The binder covered a patch on an HPr family phosphocarrier protein from Halobellus, where two helical stretches and their adjoining loops presented nonpolar side chains among small polar ones. All structures and outcomes here were computed, and none was checked by experiment.

Target sequence: MQPEQVASLPSNGGTTDPGGRRFTIASAELASEMATAEGSVVVHHETGLHARPASKFVQTASQFESEIQIRKDGEEANAKSSIAVISLGVGPGEEIQITAEGDDSEAAIERLVELVESDFELDS

Starting binder, a 67-residue minibinder: SFREFVLAMLSSDEPEGYLREFRRILLEYDREMRKFIRDDLRKLFEENEGLKRENFEKAMRVIESLL

In silico complex, binder last:
Amino acid sequence: MQPEQVASLPSNGGTTDPGGRRFTIASAELASEMATAEGSVVVHHETGLHARPASKFVQTASQFESEIQIRKDGEEANAKSSIAVISLGVGPGEEIQITAEGDDSEAAIERLVELVESDFELDS
Amino acid sequence: SFREFVLAMLSSDEPEGYLREFRRILLEYDREMRKFIRDDLRKLFEENEGLKRENFEKAMRVIESLL
């Protein structure tokens, strides 16, 4: 069997897209439809997700084909929409959840989580 | 929220104070983010009712002067 599966892969836990192996999650309900991924991360930057952090976040999200949503406290915004991301009002120390749906969803989540964890110091 | 500010700017009978503040806010972002805001402003104008075209055109001129 080819590696799209399984289990016989390195990081177990369930696997995923044909090339990724990172944010594979409970795919029972998702695997029958399309690739999805998600992650959570705390924004530590002292401006929160505003100014340059917001710019880098939106620019990075826009490089991916997946649909990407960011959520804080039950409010959700399209991660590729600058006005929506700014309006979400993410402050320092707040946790966000990022979800992506599409063929490059795992790569998108990995990159966005890394960007936030690096305090927005990673550039593409 | 910034979205509420933008909608108020686009619907106001006297948008000049809003436009001045809009410019100040845009200067906090780099040029690439200002391009994203420009594109979203067009979508917001097209998707919402009760907004004034004259205000939208003025707001677009503000953004475009900063690109």

One side of the target patch ran from A51 to S62, the other from S81 to S87. The binder approached with its first helix, its third helix and a loop. Each mutant carried one swap and was compared with the incumbent, the best design up to that point.

## I37→E

Binder I37, in the third helix, packed against target I83 and I86 and made a backbone hydrogen bond to S82. With glutamate in its place, binding was predicted to be poorer. The mutant had no reliable placement on the target, probably because a charge was ill suited to lying against isoleucines.

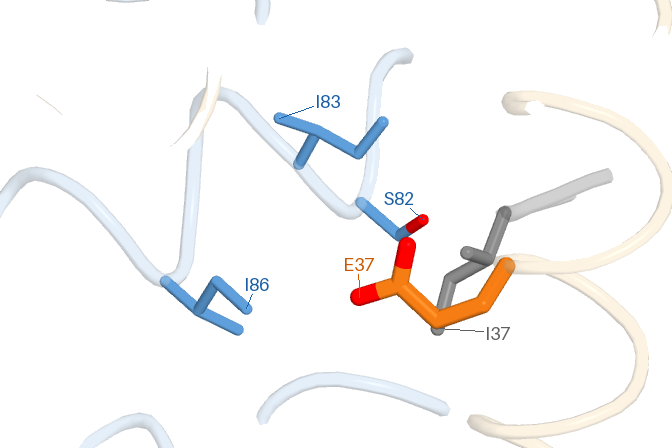
I37→E beside target S82, I83 and I86, with the old side chain gray, the new one orange and target residues blue. Only one of the repeated predictions is pictured each time, with dashes for its possible hydrogen bonds; the discussion ignores those that don't recur across predictions.

## D40→H

Binder D40, further along that helix, hydrogen-bonded to target S81 and the backbone of S82 and I83, and packed against S81 and I83. The expectation for D40→H was weaker binding. No convincing complex emerged. A carboxylate can accept hydrogen bonds from several neighboring donors at once, which histidine presumably could not reproduce.

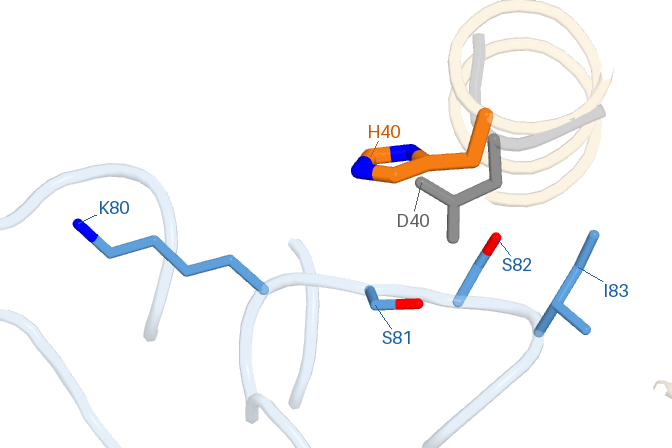
D40→H laid onto the earlier design's pose, near target K80, S81, S82 and I83.

## Y29→H

Binder Y29 reached from a loop to rest against target A51 and I86. The Y29→H mutant behaved in the modelling as a compromised binder. Its position on the target was uncertain, and the smaller, more polar ring may have covered these nonpolar residues less well.

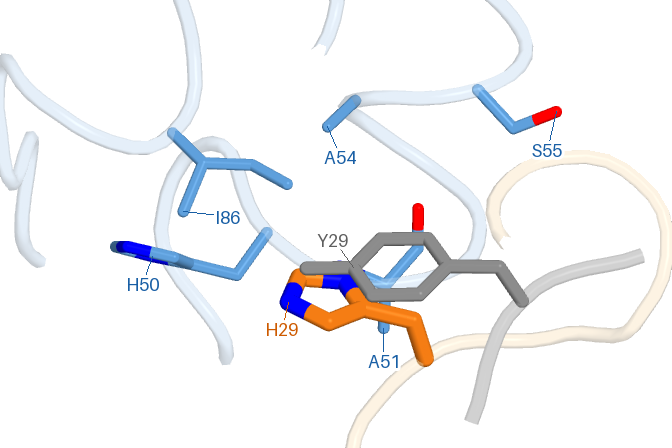
Y29→H with target H50, A51, A54, S55 and I86.

## F36→W

Binder F36, in the third helix, lay against target V58 and Q59, with a backbone hydrogen bond to S82. F36→W was likely a setback. No dependable binding arrangement was found, suggesting that the larger indole did not fit the available space.

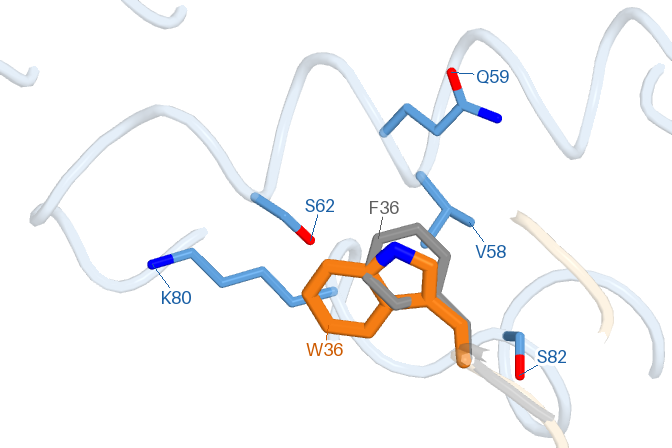
F36→W laid onto the earlier design's pose, near target V58, Q59, S62, K80 and S82.

## I37→Y

Tyrosine next replaced binder I37, the residue against target I83 and I86. Here predicted binding suffered, and the mutant could not be docked with confidence. Since glutamate had also fared poorly, the site seemed to prefer a compact hydrocarbon to either a charge or a bulky ring.

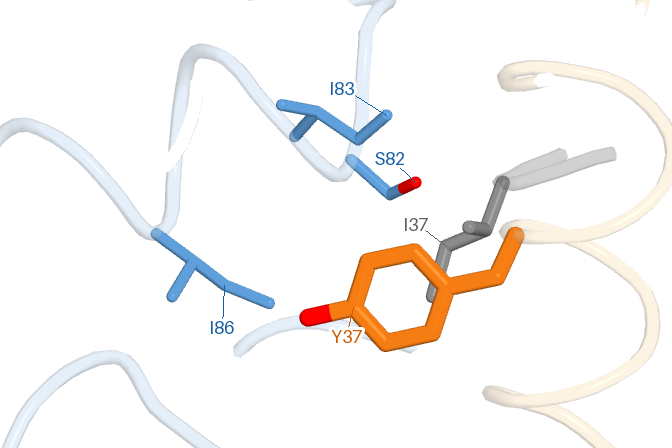
I37→Y beside target S82, I83 and I86.

## E32→H

Binder E32, in the third helix, had no consistent contact with the target. Should the binder carry E32→H, its affinity was expected to hold about steady. The histidine only grazed target S55, apparently too little to matter, and the starting design remained the incumbent.

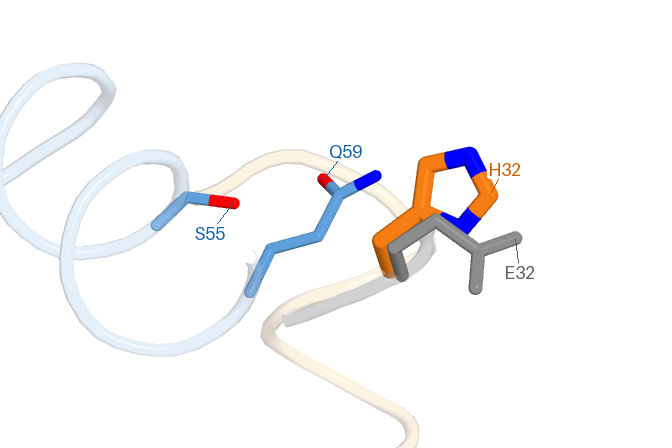
E32→H near target S55 and Q59.

## D40→K

This swap reversed the charge of binder D40, the hydrogen-bonding partner of target S81, S82 and I83. With lysine there, binding was likely to be poorer. The mutant found no well-defined placement. Lysine donates hydrogen bonds rather than accepting them, so this result and the histidine one both pointed to a need for a short acceptor.

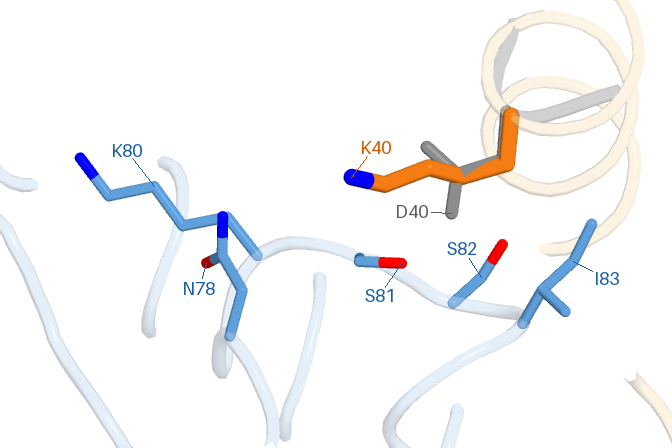
D40→K laid onto the earlier design's pose, near target N78, K80, S81, S82 and I83.

## V6→L

Binder V6, in the first helix, made no lasting contact with the target. The prediction was that V6→L strengthened binding, and this mutant became the incumbent. Leucine packed against target I83, probably because its extra length bridged a gap that valine left open. The gain came even though binder I37 stopped packing on I83 and D40 lost its hydrogen bond to that residue's backbone.

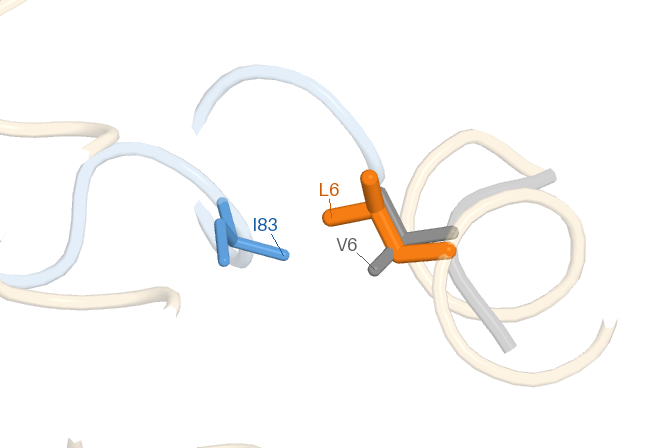
V6→L next to target I83.

## S1→V

Binder S1, at the amino terminus, just brushed target S87. The S1→V mutant was modelled as a severely compromised binder, with no trustworthy position on the target. So faint an original contact did not explain so large a loss.

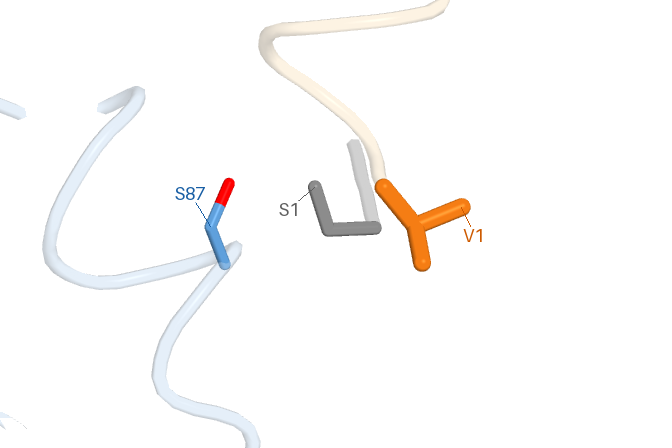
S1→V next to target S87.

## M33→W

Binder M33, in the third helix, spanned the patch, touching target A54, S55, V58, S82 and I86. M33→W was likely a major setback. No credible complex formed. Flexible methionine could adapt to these closely set neighbors, whereas a broad, rigid indole probably held the surfaces apart.

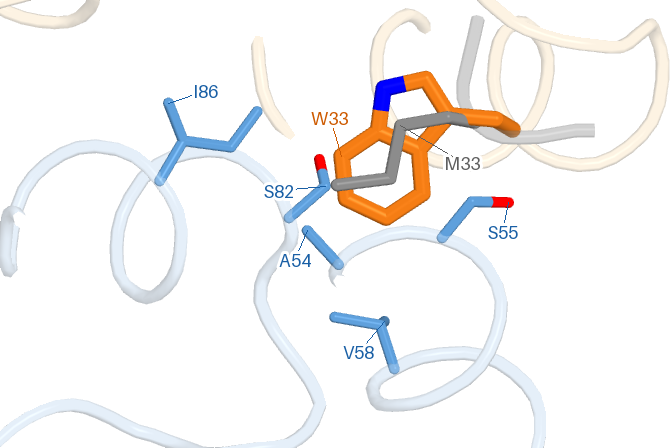
M33→W among target A54, S55, V58, S82 and I86.

## I37→Q

In the incumbent, binder I37 packed on target I86 and kept its backbone hydrogen bond to S82. With I37→Q, predicted binding suffered badly, and the binder's placement became uncertain. Glutamine is neutral, so charge alone could not account for the losses at this position. All three replacements had brought polar groups to a site that appeared to want a compact, nonpolar one.

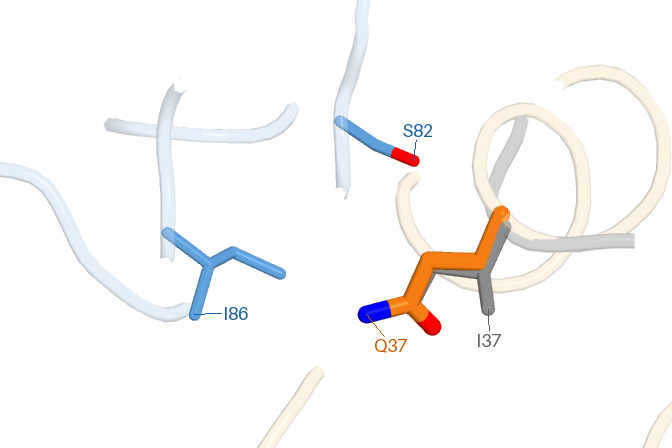
I37→Q beside target S82 and I86.

## F36→E

Glutamate replaced the ring of binder F36, which lay against target V58 and Q59. With this swap, affinity was expected to fall. The backbone hydrogen bond to S82 survived, and binder D40 regained its bond to the backbone of I83, but the packing on V58 and Q59 vanished. That lost nonpolar cover was the likely cost.

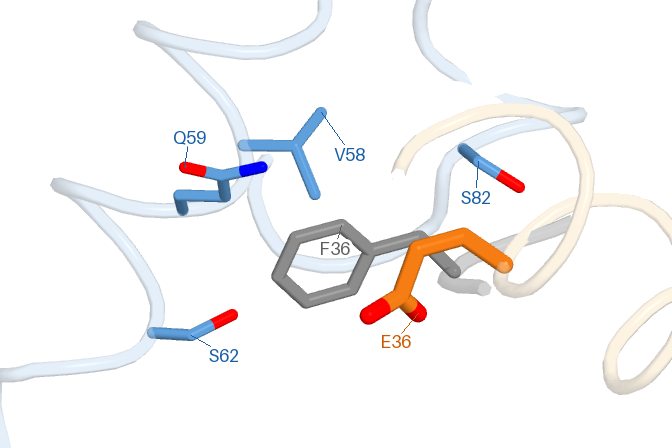
F36→E with target V58, Q59, S62 and S82.

## E32→I

Binder E32, still without a regular partner on the target, was swapped for isoleucine. With E32→I, binding was predicted to be better, and the mutant became the incumbent, carrying L6 with it. I32 packed against target Q59. Although glutamine ends in an amide, its stem is hydrocarbon, which may explain why isoleucine found useful contact where glutamate and histidine had not.

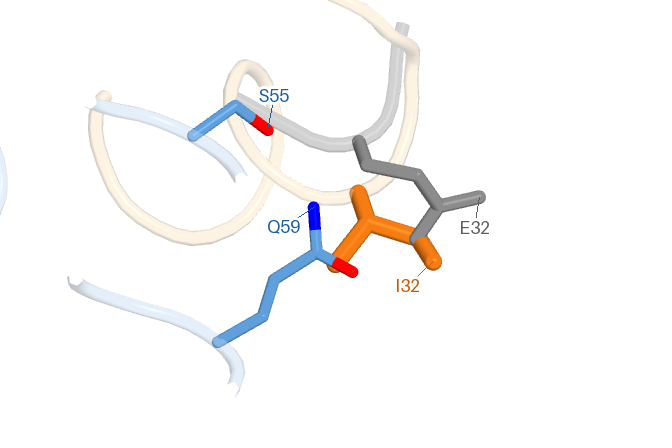
E32→I near target S55 and Q59.

## F2→Q

Binder F2, in the first helix, packed against target I83, I86 and S87. The forecast was that F2→Q greatly weakened binding. The mutant had no reliable docked arrangement, plausibly because a polar amide could not replace a broad ring over the isoleucines.

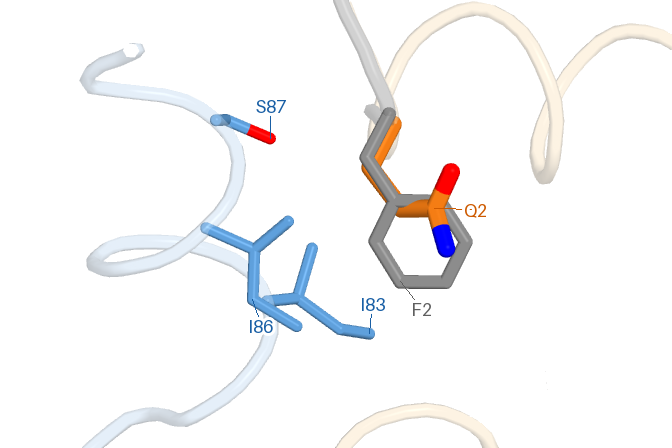
F2→Q beside target I83, I86 and S87.

## F36→M

Methionine took the place of binder F36 against target V58 and Q59. This mutant behaved computationally as an improved binder and became the incumbent, retaining L6 and I32. M36 kept the same packing partners and the backbone hydrogen bond to S82, while binder D30 lost a hydrogen bond to target S55. The contacts thus offered no clear reason for the gain. Perhaps a pliable, nonpolar chain fitted more comfortably, consistent with the losses for bulky tryptophan and charged glutamate.

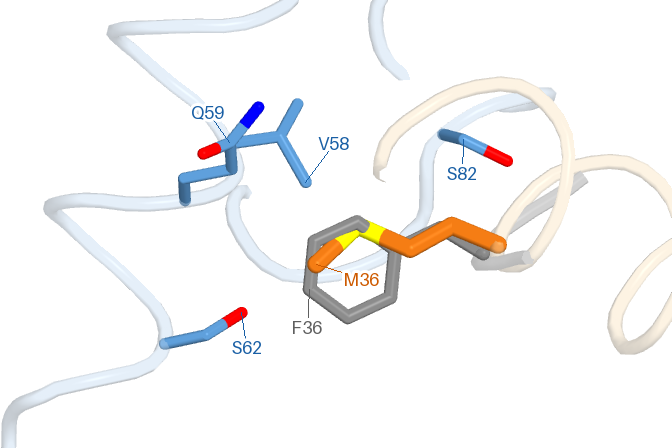
F36→M with target V58, Q59, S62 and S82.

## L6→Y

Binder L6, which packed on target I83, was swapped for tyrosine. L6→Y was likely a large setback. The model could not settle on a placement. With valine apparently too short and tyrosine perhaps too large or polar, the position seemed to suit a medium-sized aliphatic side chain.

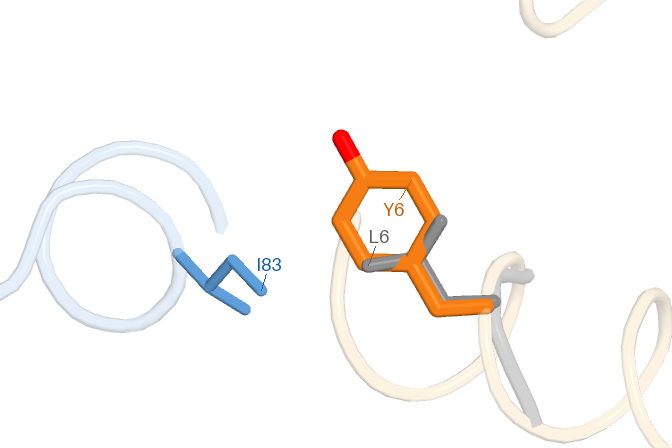
L6→Y laid onto the earlier design's pose, next to target I83.

## F2→M

Methionine replaced binder F2 over target I83, I86 and S87. In this case computed binding suffered greatly. M2 still packed on I86 and S87 and made a backbone hydrogen bond to S87, but it did not touch I83. Together with the glutamine result, this suggested that the breadth of the ring mattered as well as its nonpolar character.

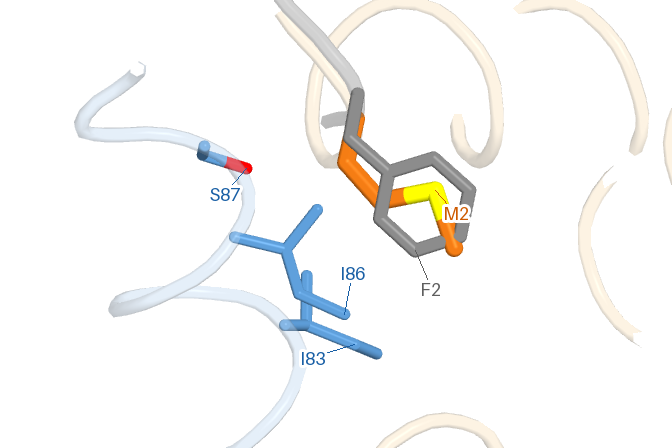
F2→M beside target I83, I86 and S87.

## The resulting design

The best design overall combined V6→L, E32→I and F36→M. It was predicted to bind far better than the starting design, with a confidently modelled interface.

Final sequence: SFREFLLAMLSSDEPEGYLREFRRILLEYDRIMRKMIRDDLRKLFEENEGLKRENFEKAMRVIESLL

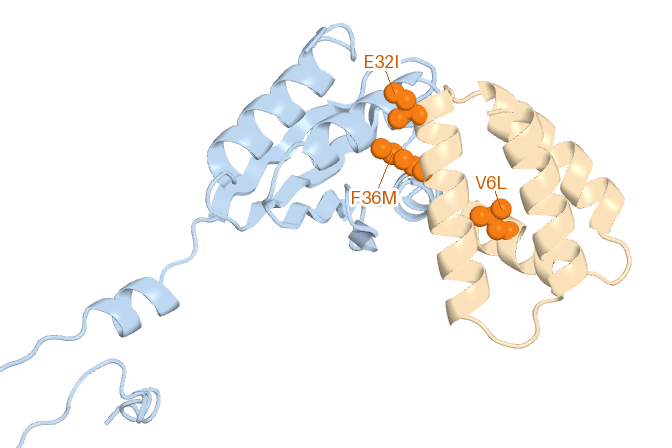
The whole final complex, with the target pale blue, the binder pale orange and side chains that differ from the start shown as orange spheres.

The predictions favored close nonpolar cover of target I83 and I86, supplied by a broad ring at binder position 2, leucine at 6, isoleucine at 37 and tyrosine at 29, which also reached target A51. Across the center and toward target V58 and Q59, they favored flexible methionines at binder positions 33 and 36, with isoleucine at 32 against Q59. The preferred polar anchor was aspartate at binder position 40, which hydrogen-bonded to target S82 in the final model. Serine was also preferred to valine at position 1, for unclear reasons.

The modelling disfavored polar or charged replacements at binder positions 2, 29, 36 and 37, histidine or lysine at 40, and larger rings at 6, 33, 36 and 37. What this target appeared to want was nonpolar side chains matched in size to each site, alongside a short hydrogen-bond acceptor.